User: The target is dCTP deaminase from Gammaproteobacteria.

Target sequence: MMILTQVALRALVEKNAVVRRNQDVVVDTTSIGLHLDNQFTKYAPYDGEAFTPPRKMETTTTTLGEGQDIILPPNGKLLACTQEEIVLPTDKFGLVQTKGSIARGFLFAHVCDGQIDPGYRGKITLELINMSEFYYKLVPGMPIASLFLFATDTDVSAYAGRYQNSMHPTAMA

Starting minibinder sequence: GSEYERLAEQFFELKAEVVEVIRKQRDKDSPKVKALKALLQAASDNKDKADQAAGRGKNDKEQQEGLRAILKAMKKRAKELAQ

Co-folded model of the target and the binder:
């Protein structure tokens, strides 16, 4: 598999081949910049019953208005998603990584779920975990993660999983 | 640490205790369990608001005292159920 660099990434972005363009797309040397959206989902208080995941859980979603932010306290956890809507071809594989400057503050943008399968369509759900002692101000539009793209050696069957076409933070189901 | 930081630690410790008490209940829909679940939800909601204030540098003592009162009620109810 070959990682796509800036020239190839820009070409795909200009053709709307990997990101549905409704805003400017940030392209770096080997990655596409991902930005935090304005919807945040938390699980309702849990009843203590052990379960084999997944289990459908009640959630509460907060949608921030213009100019608003939300505090992620120490040990806080929230589901979020990217502003970017991905439209990944069947010959490309994606990998999401927490932005390095954020990761150094012990804020996880995903819980080892960075793979984006060929044919995936939708916003990327982020599993935010604040493992620091800091209070973080989460501001919609802030850079949060990077998307790396790799060319597969063949076309494959498109992703057909339960999270296809997600347009908001998607809870475990 | 700060006074709020200690209150936040108390919240996490009590939440873990309360969840364990609820997990051990045979009837999770009994009036006593429902009341404890309602207190847990209220504590969670108040903690969220207190975190928003604390993260913005605000010392909302009224909010913190409300949270302390809820935690005290939770602890009492959890002890009654655990016996």
């Amino acid at each position: 598999m070959m990682i796509l660099t800036q020239v190839a990434l820009r070409a795909l972005v200009e053709k709307n081949a990997v990101v549905r363009r409704n805003q400017d797309v940030v392209v770096d040397t080997t990655s596409i910049g991902l930005h935090l959206d304005n919807q945040f989902t938390k699980y309702a208080p849990y009843d203590g019953e052990a379960f084999t995941p997944p289990r459908k859980m009640e959630t509460t979603t907060t949608t921030l208005g213009e100019g608003q932010d939300i505090i992620l306290p120490p040990n806080g956890k929230l589901l979020a998603c990217t502003q970017e809507e991905i439209v990944l071809p069947t010959d490309k594989f994606g990998l999401v990584q927490t932005k390095g400057s954020i990761a150094r503050g012990f804020l996880f943008a995903h819980v080892c779920d960075g793979q984006i399968d060929p044919g995936y369509r939708g916003k990327i759900t982020l599993e935010l975990i604040n493992m620091s002692e800091f209070y973080y101000k989460l501001v919609p539009g802030m850079p949060i993660a990077s998307l790396f793209l790799f060319a597969t050696d063949t076309d494959v069957s498109a992703y057909a999983g339960r999270y296809q076409n997600s347009m908001h933070p998607t809870a475990m189901a | 640490g700060s006074e709020y930081e200690r209150l936040a630690e108390q919240f996490f410790e009590l939440k873990a205790e309360v969840v364990e008490v609820i997990r051990k209940q045979r009837d999770k829909d009994s009036p006593k369990v429902k009341a404890l679940k309602a207190l847990l939800q209220a504590a969670s909601d108040n903690k969220d608001k207190a975190d928003q204030a604390a993260g913005r540098g605000k010392n909302d003592k009224e909010q913190q005292e409300g949270l302390r009162a809820i935690l005290k009620a939770m602890k009492k109810r959890a002890k009654e159920l655990a016996q």

All structures and effects on binding discussed here are computed predictions, not laboratory measurements.

With the starting binder as the template, what do the replacements D51->E, Q52->D and R56->I do?

Expert: The modelled interface deteriorates sharply. In the template's second helix, D51 rests against target P73, Q52 hydrogen-bonds to the backbone of target I71, and R56 forms a salt bridge and a backbone hydrogen bond with target D69. The variant has no reliable pose. Isoleucine cannot make those polar bonds, which may contribute.

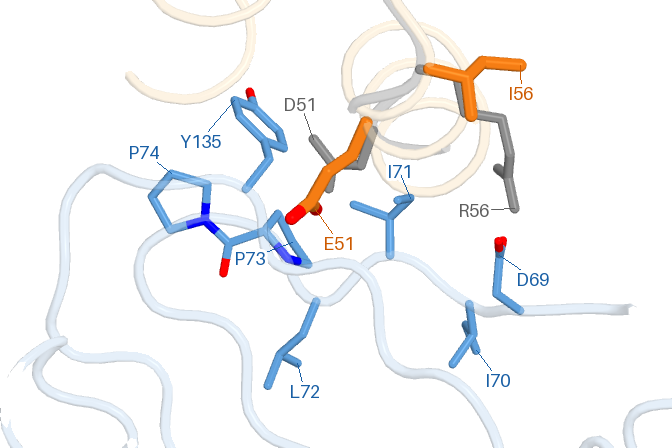
D51->E and R56->I overlaid on the template's pose, with old side chains gray, new ones orange, and target residues including D69, I71 and P73 blue. These views use one predicted model apiece and draw its polar contacts as dashes; the description keeps to bonds found in a majority of the models.

User: What about D51->P, Q52->F and G55->Q?

Expert: This variant makes the modelled interface much worse and cannot be placed with confidence. Proline may distort the second helix, phenylalanine lacks Q52's hydrogen-bonding amide, and glutamine adds bulk where G55 grazes target I71 and Y135.

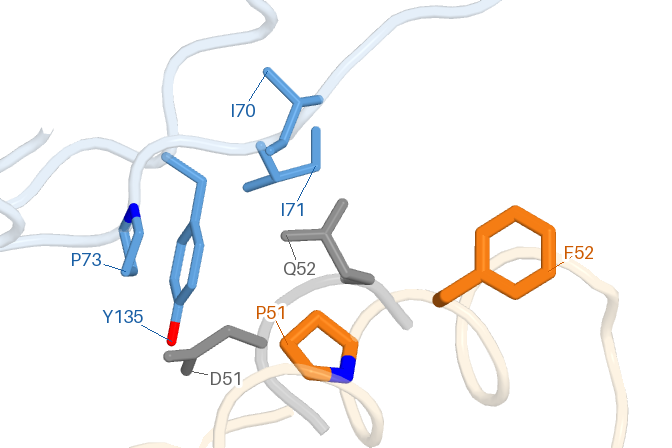
Q52->F and D51->P overlaid on the template's pose, near target I71, P73 and Y135.

User: And I22->V, D51->E and Q52->R?

Expert: Again the modelled interface deteriorates greatly, leaving the pose uncertain. In the template, I22 of the first helix touches target D47. All three variants so far replace Q52, hinting that its bond to target I71 matters, though none isolates it.

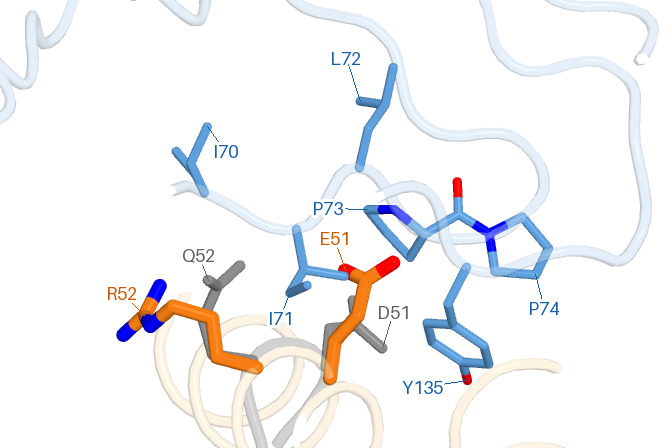
D51->E and Q52->R overlaid on the template's pose, beside target I71 and P73.

User: How does D51->Y with G66->A fare?

Expert: The modelled interface deteriorates, and no dependable pose emerges. G66, in the binder's third helix, has no regular target contact, so a bulky tyrosine beside target P73 is the more obvious suspect, but an unproven one.

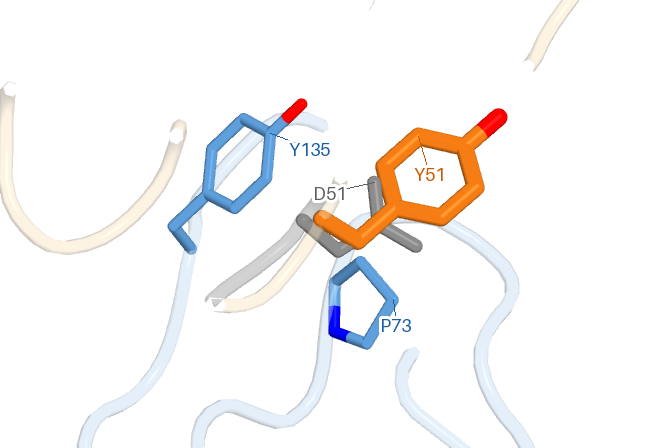
D51->Y with target P73 and Y135.

User: What happens with R23->F and K37->H?

Expert: The modelled interface holds about level, so the template stays. However, the binder sits differently. R23 touches target G48 and K37 brushes target D47, whereas F23 lies against target D24, H35, Q83 and E84, with a backbone hydrogen bond to Q83, and H37 hydrogen-bonds to target D24. These new contacts bring no predicted advantage.

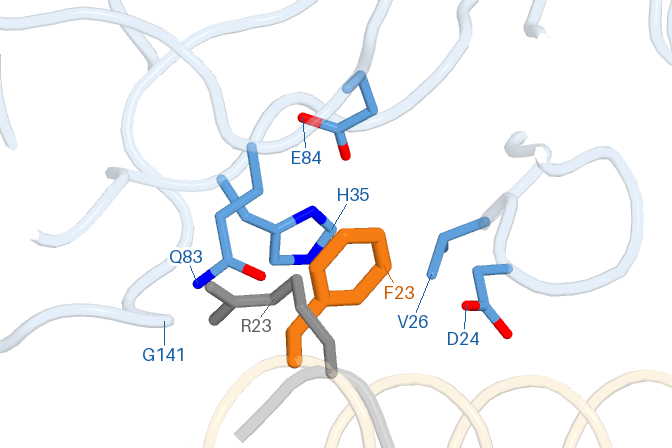
R23->F with the old binder overlaid on the new pose, near target D24, H35, Q83 and E84.

User: What do S44->D and R56->Y do?

Expert: The modelled interface improves greatly, and this variant becomes the template. Where S44 only skims target K42 and P45, D44 forms a salt bridge with the lysine and packs against the proline. Y56 gives up arginine's salt bridge but hydrogen-bonds to both the side chain and backbone of target D69, while still touching target I71.

Elsewhere, binder E5 meets target Y135, R23 bonds to the backbone of target G48, and K28 loses its salt bridge to target E49. A second carboxylate joining binder D48 at target K42 plausibly helps, as may the rigid tyrosine ring, but their shares cannot be separated.

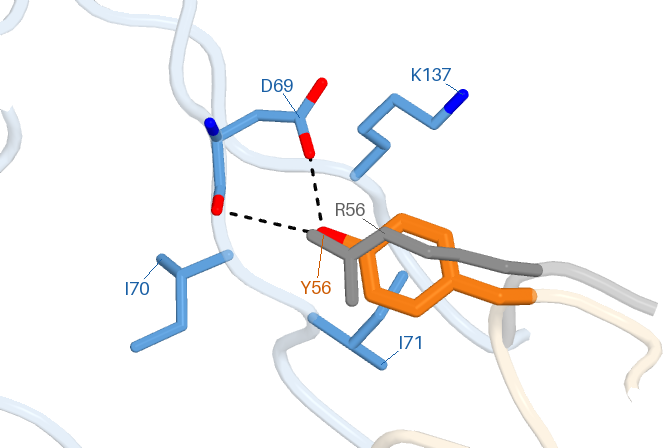
R56->Y with target D69, I71 and K137.

User: On that template, what about R23->K, G66->A and K72->E?

Expert: A large deterioration of the modelled interface follows, with no trustworthy pose. Lysine may fail to reproduce R23's bond to the backbone of target G48. Binder G66 and K72 have no lasting target contacts to explain it.

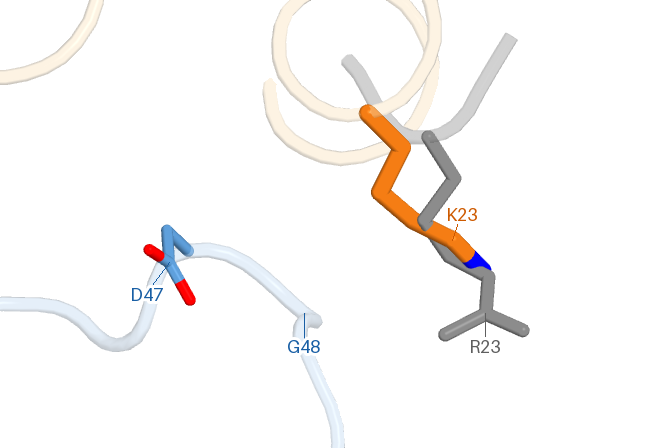
R23->K beside target D47 and G48.

User: And F12->K, D51->E and M74->L?

Expert: The modelled interface improves, and all three enter the template. E51 touches target P73 just as D51 does, while binder positions 12 and 74 have no steady target contact before or after. Binder E5 gains a hydrogen bond to target Y135, but the contacts do not reveal which replacement helps. Glutamate is evidently tolerated at 51, suggesting that its earlier setbacks depend on the accompanying residues.

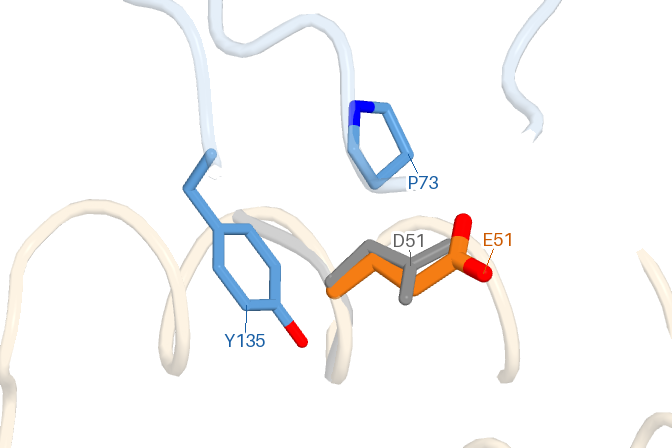
D51->E with target P73 and Y135.

User: What comes of E5->I, R23->L and Y56->K?

Expert: The modelled interface deteriorates steeply, and the binder's placement becomes uncertain. Isoleucine and leucine cannot supply the side-chain hydrogen bonds to target Y135 and G48. Lysine complements target D69 in charge but may be a poor substitute for tyrosine's ring and hydroxyl.

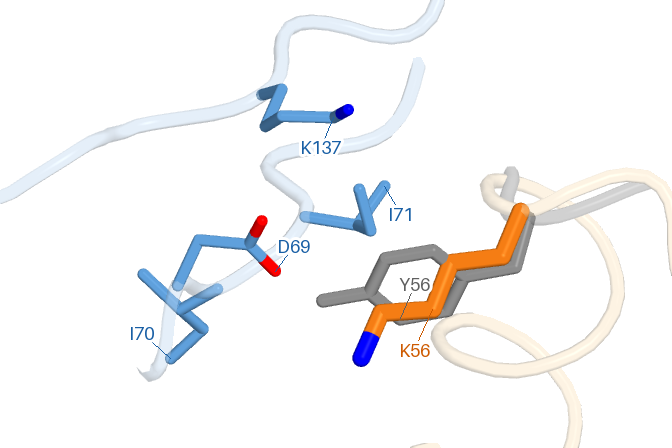
Y56->K near target D69 and I71.

User: What if R23->K, G66->A and K72->E are made on the current template?

Expert: This time the modelled interface improves, making this the new template. K23 still touches target G48 but loses the backbone hydrogen bond, and A66 and E72 make no consistent target contact, so the contacts do not explain the gain. The same replacements give opposite outcomes before and after K12, E51 and L74 arrive, showing how much the surrounding sequence matters.

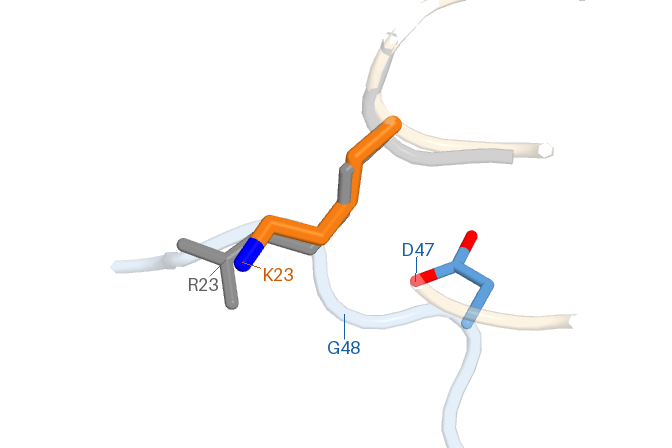
R23->K with target D47 and G48.

User: How about D29->G, D44->S and Y56->L?

Expert: The modelled interface suffers badly, with no reliable pose. Binder D29 lies in a loop without a steady target partner. More likely causes are serine's lack of charge for target K42 and leucine's inability to hydrogen-bond to target D69.

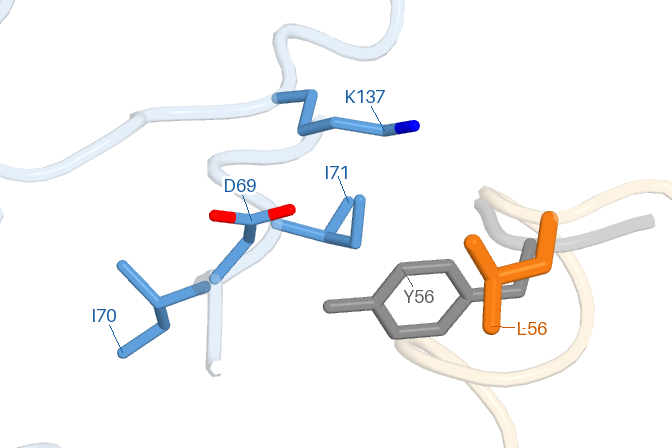
Y56->L beside target D69 and I71.

User: What do Q41->F and Q52->S give?

Expert: They cause the modelled interface to deteriorate. F41 keeps glutamine's contact with target P45 and also reaches target A44. The short S52, however, loses the backbone hydrogen bond to target I71 and scarcely reaches that residue, which probably outweighs the added packing.

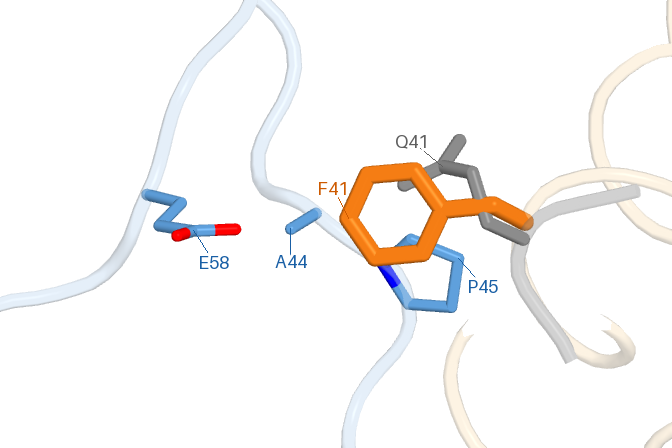
Q41->F with target A44 and P45.

User: And D48->E, Q52->F and G55->L?

Expert: The modelled interface deteriorates severely, and no pose is convincing. Glutamate keeps the charge that pairs with target K42 but changes its reach. F52 gives up the amide, and together with L55 it may crowd target I71.

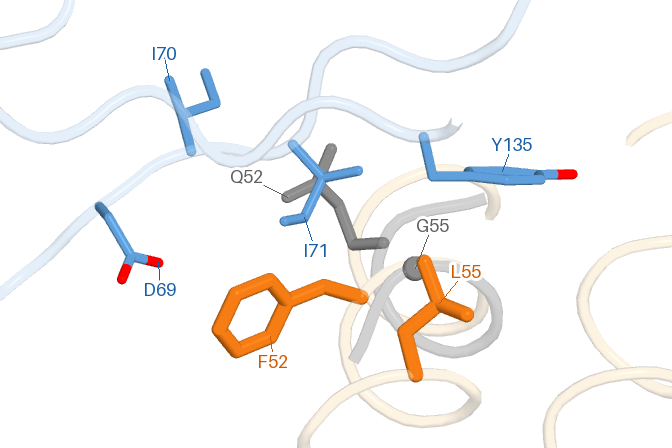
G55->L and Q52->F near target I71 and Y135.

User: What about Q41->Y with G55->M?

Expert: Here too the modelled interface is far poorer and the pose unresolved. Tyrosine adds a ring by target P45, while methionine needs room near target I71 and Y135. Every variant enlarging G55 fares badly, suggesting limited space, although each carries other replacements.

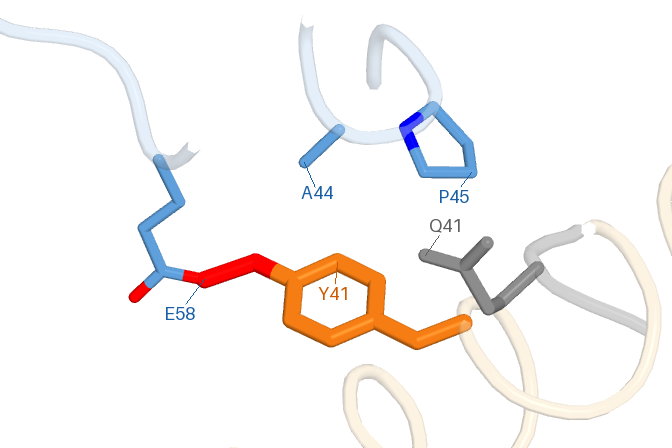
Q41->Y beside target A44 and P45.

User: How do K37->N, D44->F and E51->W fare?

Expert: The modelled interface deteriorates heavily, without a dependable placement. The template's K37 and D44 form salt bridges with target D47 and K42, which neutral side chains cannot preserve. Tryptophan may also be too large beside target P73.

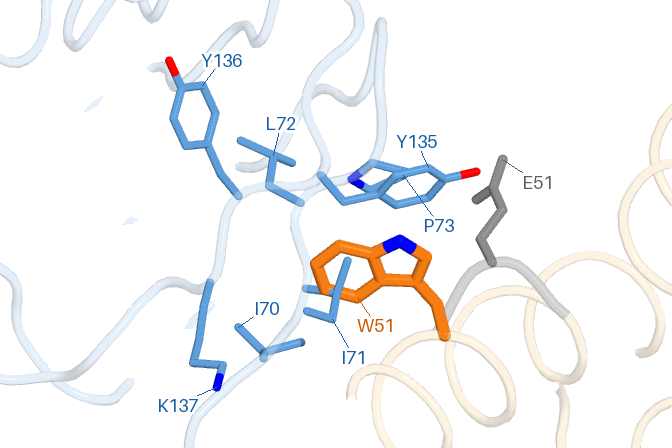
E51->W overlaid on the template's pose, near target I71, P73 and Y135.

User: What happens with L40->Y and D48->T?

Expert: The deterioration of the modelled interface is large. Y40 touches target P45 as leucine does, but binder D44 loses its contact with that proline, perhaps displaced by the ring. At target K42, T48 offers a hydrogen bond in place of a salt bridge, so lost charge pairing may also count.

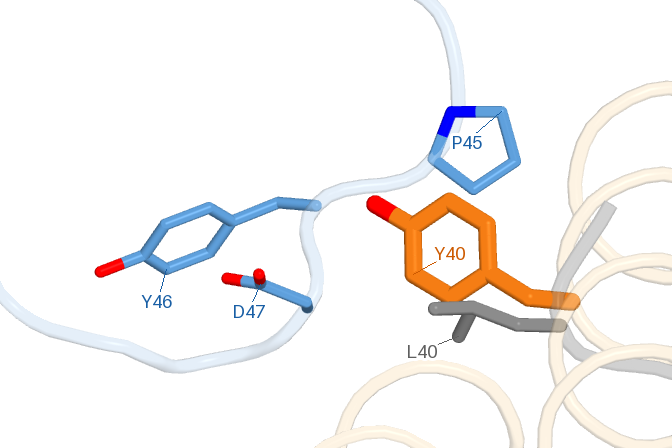
L40->Y with target P45, Y46 and D47.

User: And K23->L, L40->A and D44->P?

Expert: The modelled interface worsens drastically, leaving no credible pose. Leucine changes the side chain facing target G48, and alanine offers less surface to target P45. Proline removes a charged partner of target K42 and may kink the second helix.

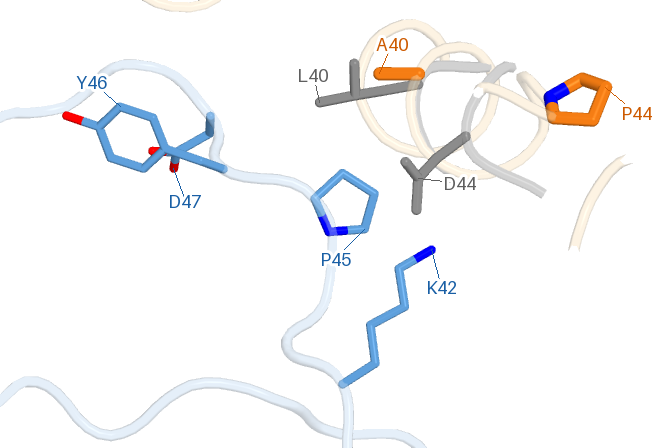
D44->P and L40->A overlaid on the template's pose, beside target K42 and P45.

User: What do V19->W, A54->I and Y56->E do?

Expert: The modelled interface deteriorates sharply, and the pose is uncertain. The template's small V19 and A54 sit against target D47 and Y135, where larger groups may clash. E56 would also bring a negative charge close to target D69.

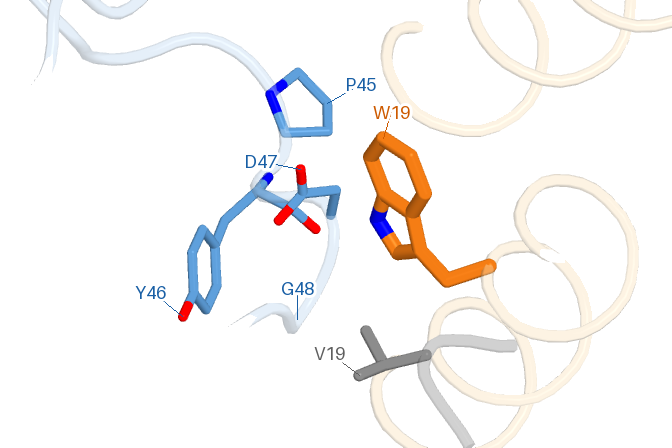
V19->W near target Y46, D47 and G48.

User: Which design is best overall, and what does this target want from a binder?

Expert: The best is the current template, whose modelled interface is confidently predicted and greatly improved over the start. It carries F12->K, R23->K, S44->D, D51->E, R56->Y, G66->A, K72->E and M74->L.

Final sequence: GSEYERLAEQFKELKAEVVEVIKKQRDKDSPKVKALKALLQAADDNKDKAEQAAGYGKNDKEQQEALRAILEALKKRAKELAQ

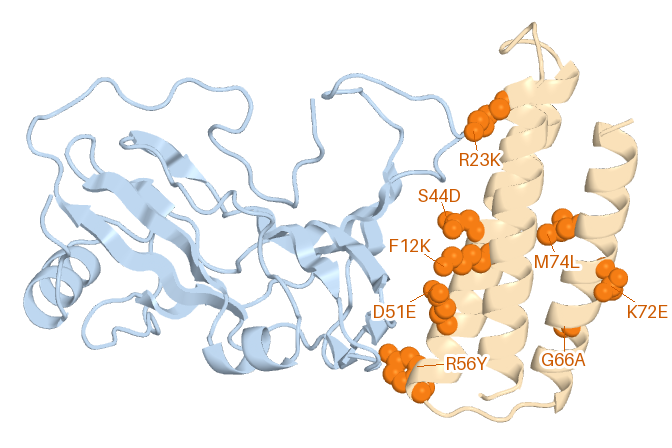
The final complex, with the target pale blue, the binder pale orange and side chains that differ from the start as orange spheres.

The predictions favor an interface carried mainly by the binder's second helix. Aspartates at 44 and 48 pair with target K42, and lysine at 37 pairs with target D47. Glutamine at 52 and tyrosine at 56 combine packing with hydrogen bonds to the target backbone at I71 and D69. Binder L40 and Q41 cover target P45, an acidic residue at 51 meets target P73, and a small A54 fits against target Y135. From the first helix, E5, V19 and K23 add contacts with target Y135, D47 and G48.

They disfavor variants that neutralize the salt bridges, replace Q52 or Y56, put proline in the second helix, or add bulk at binder positions 19, 40, 54 or 55. These preferences are inferred from combined replacements, whose effects can reverse on a different template.